The target is the bacterial RNA-binding protein KhpA.

Target sequence: MQDADKVFLEYVVKALVDNPNDVKLDRTVDEMGVLISLTVNPADMGKIIGRMGNTAKAIRTLLRIIGMKNNARVNLKINEPEGGMRPESRPVNGEMATKTVDQAMEDLKGI

Starting binder sequence: SDEEEDLEDKRERRLARLEKYIKFAQRILKPVIKILKELADEEDSEKVKEIIKEARKAVRILVFNIVEDLLDDDDDDDDED

Predicted complex (target, then binder):
Amino acid sequence: MQDADKVFLEYVVKALVDNPNDVKLDRTVDEMGVLISLTVNPADMGKIIGRMGNTAKAIRTLLRIIGMKNNARVNLKINEPEGGMRPESRPVNGEMATKTVDQAMEDLKGI
Amino acid sequence: SDEEEDLEDKRERRLARLEKYIKFAQRILKPVIKILKELADEEDSEKVKEIIKEARKAVRILVFNIVEDLLDDDDDDDDED
Repeated sequence: MQDADKVFLEYVVKALVDNPNDVKLDRTVDEMGVLISLTVNPADMGKIIGRMGNTAKAIRTLLRIIGMKNNARVNLKINEPEGGMRPESRPVNGEMATKTVDQAMEDLKGI
Repeated sequence: SDEEEDLEDKRERRLARLEKYIKFAQRILKPVIKILKELADEEDSEKVKEIIKEARKAVRILVFNIVEDLLDDDDDDDDED
């Protein structure tokens, strides 16, 4: 089995979280290397990130080392949860960006 | 064998739960340690030495967080909690 990076990451993440059945890993290989997308229960995000991102940094370091054994660049993407309250109270970027673009197009036409 | 044996039983149960968590953490670390030993055996550059140093630091962080988190989470779900 040549997916030592995914097996390792799954094992570590499931040991860190309270909801291991919600852990999902998606491994993609392209010309840039290996990308592993990690999804966890939103309540477990803090356990994956850790204080000041230390846990996530440690996981990325170990994945990079595992990838070096197989001459692969391994990148970890931790998917942000999409629902719920946002601590920065920003509107959804898509809606805000759409309104801004529409306004700019109207201004351009006026010239 | 009254209160003292009850305390000894609680210590044995804690020790058994700790051993279970340590075994779990060791299974996570085993492939990483294997890779680190292989990298150290092929120690050809200062870059490899730096990576090993960073890897040991990262492993310590993960093991500490896993062991501490598991011990705090449901360690006291005993009846006497």

Every structure and outcome here is a computed prediction, and none has been tested in the laboratory.

What happens when two binder isoleucines become leucines in I51L/I66L? The mutant is predicted to strengthen binding. Both positions lie in binder helix 2. L51 keeps target M68 but lets go of target I65, while L66 keeps target L16 but loses target A15. Elsewhere a salt bridge to target K69 disappears, and binder L29, V32 and R60 gain target L108, I65 and V101, respectively. The benefit may therefore lie in how the whole binder settles. This mutant becomes the incumbent, the best design so far and the base for further substitutions.

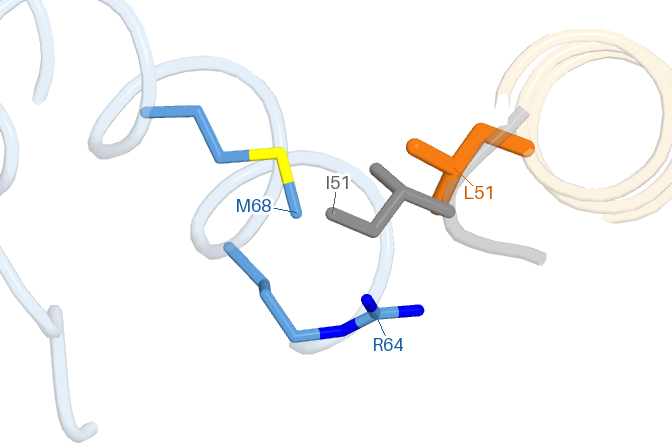
I51L beside target R64 and M68, with the old binder overlaid on the new pose, the old side chain gray, the new one orange and target residues blue. Throughout, dashed lines are the polar contacts of just the one model drawn; only those that persist from model to model count as bonds in the text.

How does L29F/L51F/L62K fare? It is predicted to weaken binding greatly. In the incumbent, L29 in helix 1 rests on target A104 and L108, while L51 and L62 in helix 2 meet target M68 and A58. The mutant cannot be placed reliably, so its contacts are unknown. Crowding by the rings and burial of the lysine's charge are both plausible causes.

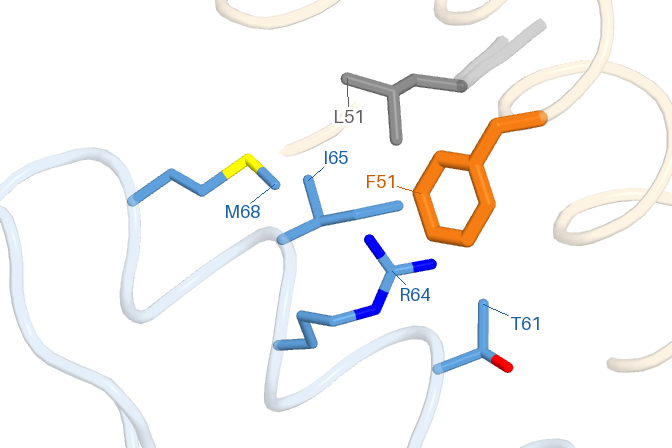
L51F near target T61, R64, I65 and M68, with the mutant overlaid on the earlier pose.

What about I22N/A55W, with one substitution in each helix? Weaker binding is predicted. Binder I22 only grazes target T100, and binder A55 sits just within reach of target L62 and I65. No dependable arrangement emerges for the mutant, but light contact need not mean room for tryptophan, and asparagine tends to destabilize helices.

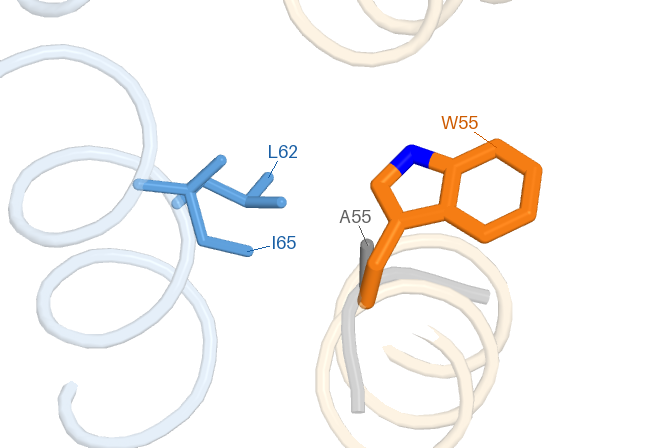
A55W beside target L62 and I65.

What does a negative charge in helix 1 do in I35D? This substitution is predicted to weaken binding. The isoleucine lies against target I66 and K69. Aspartate keeps the lysine contact and adds a salt bridge to it, but loses target I66. Even with new contacts elsewhere, the charge pair apparently fails to repay the lost hydrophobic packing.

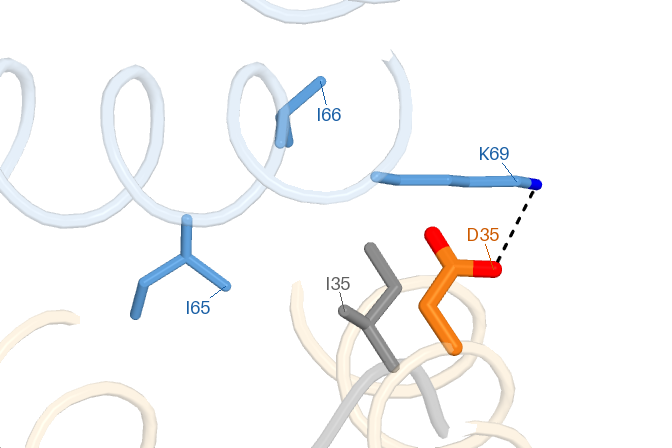
I35D with target I65, I66 and K69.

How does K37Y/A58L/F64L compare with the incumbent? It is predicted to weaken binding sharply. Before the change, K37 in helix 1 brushes target I111. In helix 2, binder A58 nestles against target A58, T61 and L62, and binder F64 meets target A97. The mutant has no trustworthy modelled placement. Leucine may overfill the alanine's space, although that substitution is not tested alone.

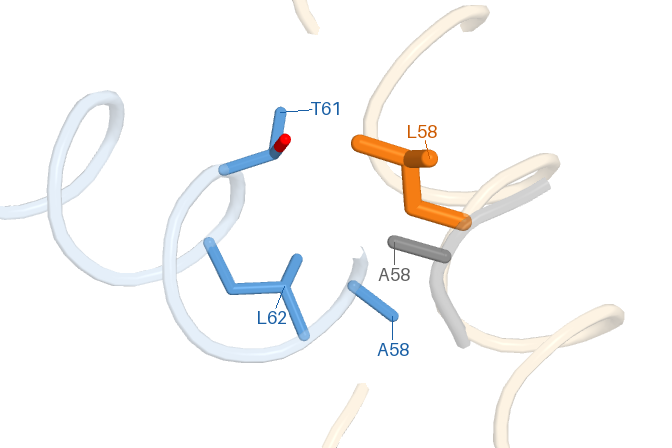
Binder substitution A58L among target A58, T61 and L62.

What if F64L comes with different partners, as I61Q/F64L/N65E? This helix 2 combination is predicted to strengthen binding and becomes the incumbent. Q61 retains the isoleucine's contacts with target N54 and A58, and L64 reaches target V101 as well as A97. E65 trades a hydrogen bond to target T55 for contact with target L16 and K47, whose positive charge may suit glutamate. Binder L18, Y21 and I22 also engage target Q103, T100 and A104. Evidently F64L can be accommodated, though the credit belongs to the three together.

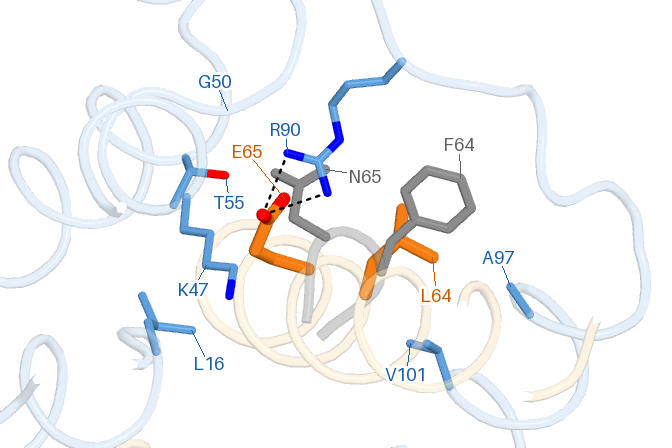
N65E and F64L with target residues including L16, K47, T55, A97 and V101.

What follows from restoring the phenylalanine within L36A/R56E/L64F? The mutant is predicted to weaken binding. L36 in helix 1 loses target I65, binder position 56 loses its faint contact with target M105, L108 and K109, and F64 fails to hold target A97 and V101. The helix 1 contacts just gained also vanish. With none of the new side chains steadily engaging the target, any could contribute.

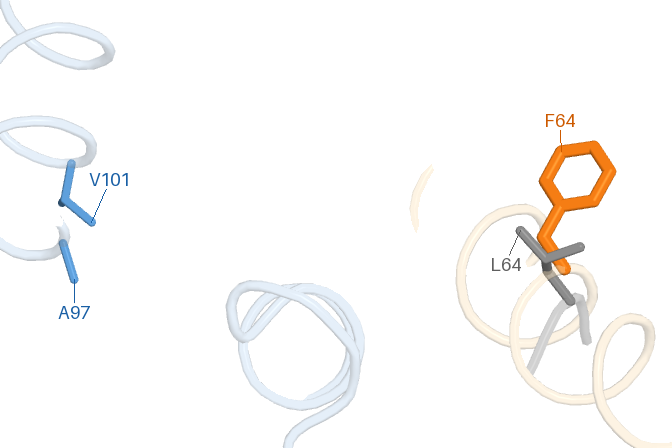
L64F beside target A97 and V101.

How does L71K, toward the end of helix 2, turn out? It is predicted to strengthen binding and is carried forward. The leucine sits against target A97, whereas the lysine merely skims target M96. These contacts do not explain the gain, though lysine might suit a partly exposed site beside the binder's acidic tail.

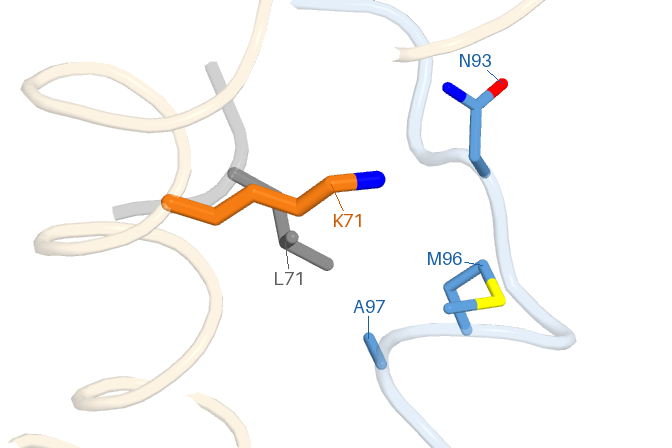
L71K near target N93, M96 and A97.

What is the effect of I35R/R56A/E68G? Binding is predicted to weaken. R35 keeps target I66 and K69, adds target I65 and hydrogen bonds to the backbone of target I66, but brings its positive charge close to that lysine. A56 gives up arginine's hydrogen bond to the backbone of target L108, and G68 in helix 2 loses slight contact with target V92 and A97. The binder shifts, shedding helix 1 contacts with target T100 and A104. Repulsion, the missing bond and glycine's flexibility could all play a part.

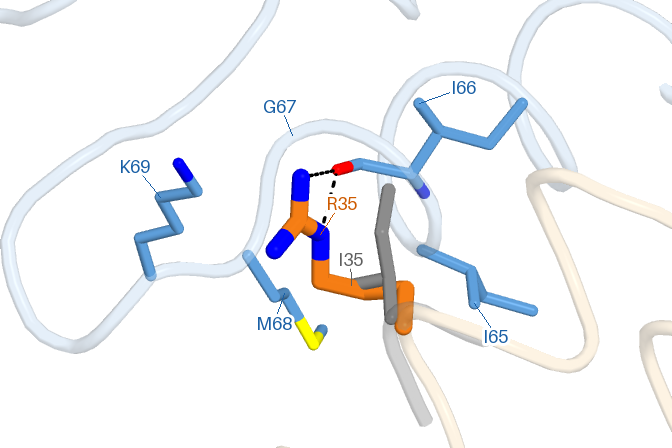
I35R near target I65, I66 and K69, with the old binder overlaid on the new pose.

Where does I28V/L66K lead? It is predicted to weaken binding severely. In helix 1, V28 touches target F8, Y11 and V12, just as the isoleucine does. K66 exchanges hydrophobic contact with target L16 for a hydrogen bond to the backbone of target A15, and contacts with target A97, V101 and A104 are lost elsewhere. A charge on a nonpolar patch seems the likelier cause, but the smaller valine cannot be cleared.

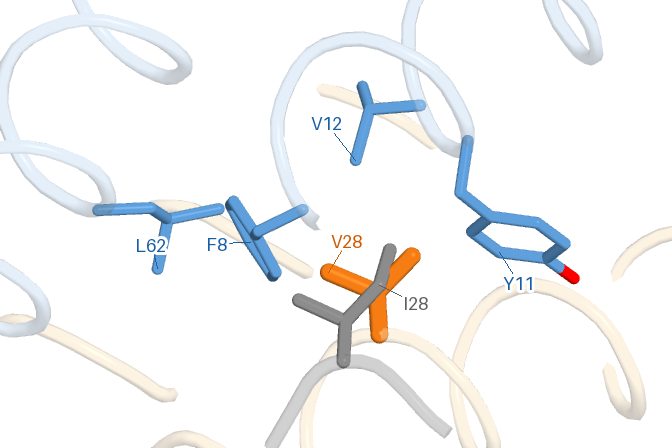
I28V among target F8, Y11, V12 and L62.

What do two tyrosines do in K37Y/R56Y? They are predicted to weaken binding. Binder position 37 stays at the fringe of target I111. Y56 leans on target M105 but lacks arginine's hydrogen bond to the backbone of target L108, while binder L18 and V32 lose target A104 and I66. Arginine's reach and hydrogen bond donors may serve this site better than a ring.

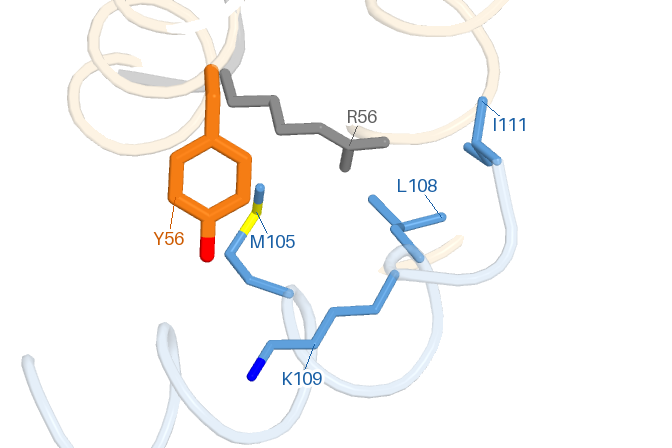
R56Y with target M105, L108, K109 and I111.

What happens when the aspartate returns in I35D/A55V? Much weaker binding is predicted. D35 again forms a salt bridge with target K69 and loses target I66. V55 makes fuller contact than alanine with target L62 and I65, yet binder Y21, I22 and A25 lose target T100, D107 and L108. Extra bulk may push the partners apart elsewhere, although the incumbent has changed since I35D was tried alone, so valine's share is uncertain.

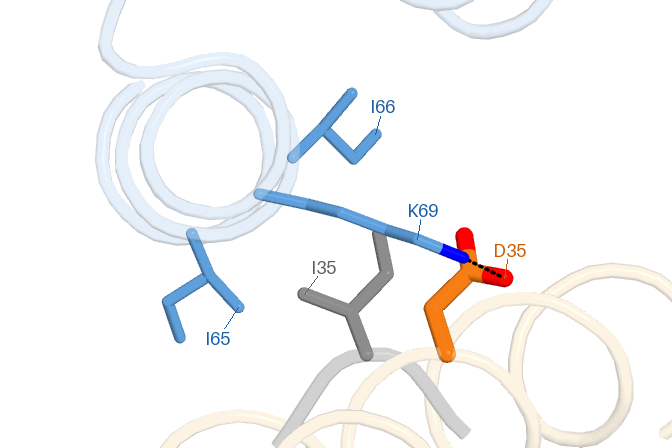
I35D beside target I65, I66 and K69.

What comes of removing two acidic groups from helix 2 with E68L/D69N? The pair is predicted to strengthen binding, giving a new incumbent. L68, like the glutamate, makes only glancing contacts, including with target A97. Binder D69 has a salt bridge to target K47 but lies near the negatively charged target D18. N69 stays against that lysine and hydrogen bonds to the backbone of target L16, while binder E65 gains a hydrogen bond to target T55. Relief of repulsion is a plausible explanation, though neither substitution is isolated.

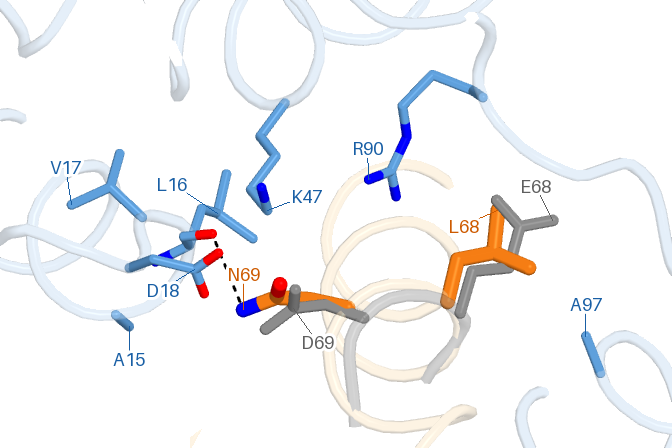
D69N and E68L with target residues including L16, D18, K47, R90 and A97.

How does helix 1 respond to L15R/Y21N? This mutant is predicted to weaken binding markedly. Binder position 15 has no lasting target contact in either form. Y21 rests on target T100, whereas the shorter N21 hardly reaches target T100 and A104. Binder R56 and V67 also lose contacts with target I111 and V101. The ring may support this region, or L15 may matter to the binder's own fold.

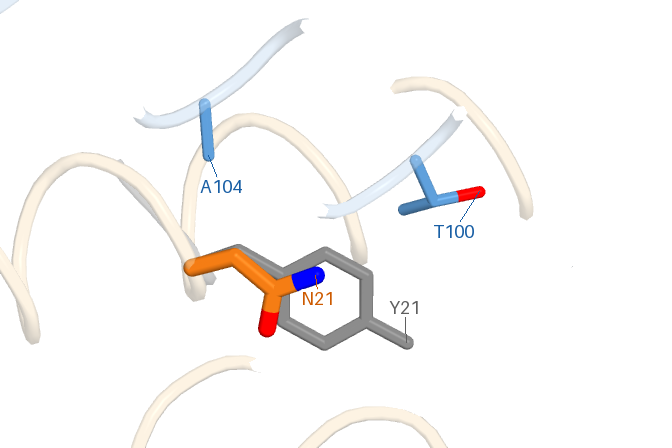
Y21N near target T100 and A104.

What does A25L/V59F/D79A bring? It is predicted to weaken binding substantially. In helix 1, A25 sits against target L108, but L25 only brushes target A104. In helix 2, F59 retains valine's contact with target M105 and loses target L62. The tail substitution removes a faint contact with target M96. Binder L18 and I22 lose contacts too, suggesting that the larger side chains disturb a close fit.

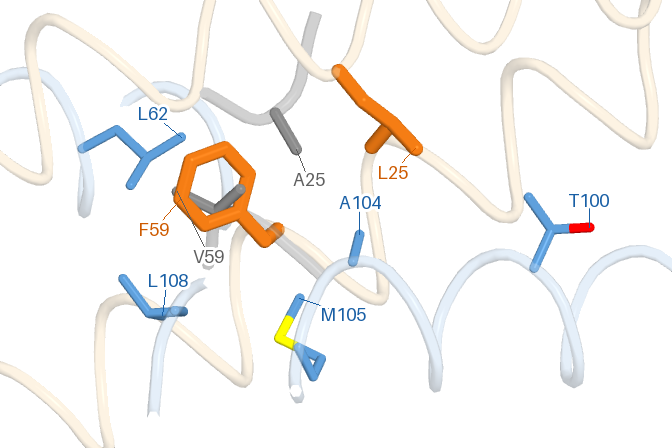
V59F and A25L among target L62, T100, A104, M105 and L108.

How does R60K/Q61N/L66E perform in helix 2? Binding is predicted to weaken greatly. K60 preserves arginine's contacts with target V101 and M105 and its salt bridge to target D102. The shorter N61 loses target N54 and scarcely reaches target A58, while E66 only skims target A15 and L16. Helix 1 gains contacts around target Y11 but loses target T100, Q103 and A104. As with L66K, a charge beside target L16 is suspect, though the shortening at position 61 may also matter.

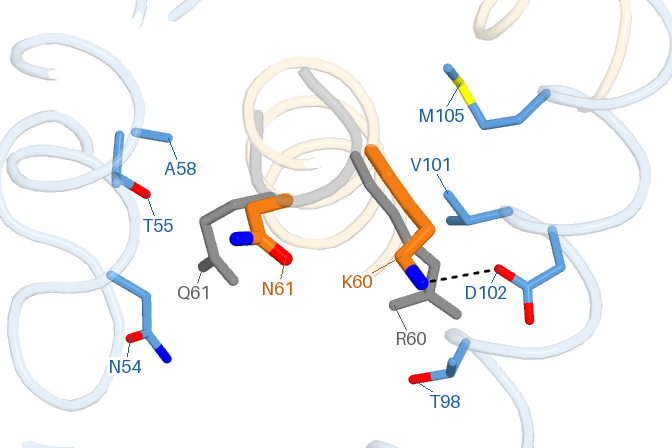
R60K and Q61N with target residues including N54, A58, V101, D102 and M105.

The best design overall carries I51L/I61Q/F64L/N65E/I66L/E68L/D69N/L71K and is predicted to bind far more strongly than the starting binder, with a confidently modelled interface.

Its sequence is: SDEEEDLEDKRERRLARLEKYIKFAQRILKPVIKILKELADEEDSEKVKELIKEARKAVRQLVLELVLNLKDDDDDDDDED

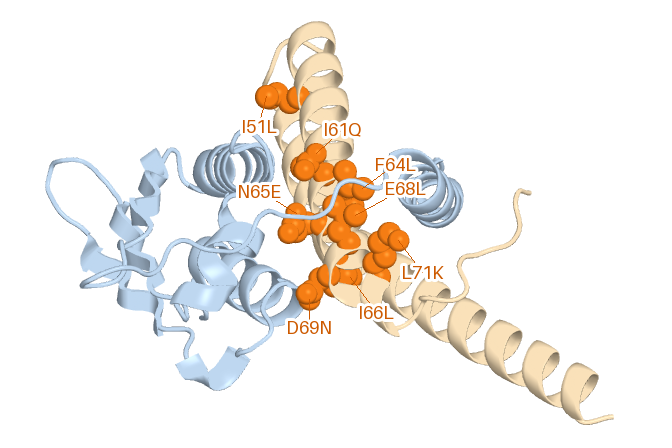
The whole final complex, with the target pale blue, the binder pale orange and side chains that differ from the start as orange spheres.

The predictions favor a binder whose two helices hold two target regions at once. On the first, hydrophobic binder residues F24, I28, L62 and L66 cover the patch around target F8, Y11, V12, A15 and L16, while binder V32, I35, L36 and L51 follow the target helix from L62 to K69. On the second, binder L18, Y21, I22, A25, L29, V59, L64 and V67 enclose the target stretch from A97 to I111. Many mutants with weaker predicted binding lose contacts along that stretch, even when their substitutions lie elsewhere.

Around this packing, the favored polar residues have specific partners. Binder R56 donates hydrogen bonds to the target backbone near L108, and binder R60 pairs with target D102. Binder Q61 reaches target N54, binder E65 bonds with target T55 and R90, and neutral binder N69 meets the backbone of target L16 without repelling target D18.

The predictions argue against charge at binder positions 35, 62 and 66, added bulk at 25, 55, 58 and 59, and giving up R56 or Y21. Of these warnings, only the one against aspartate at 35 rests on a lone substitution, and the rest are inferred from combinations. Overall, the predictions favor snug hydrophobic packing across both regions, with polar bonds added where they do not displace it.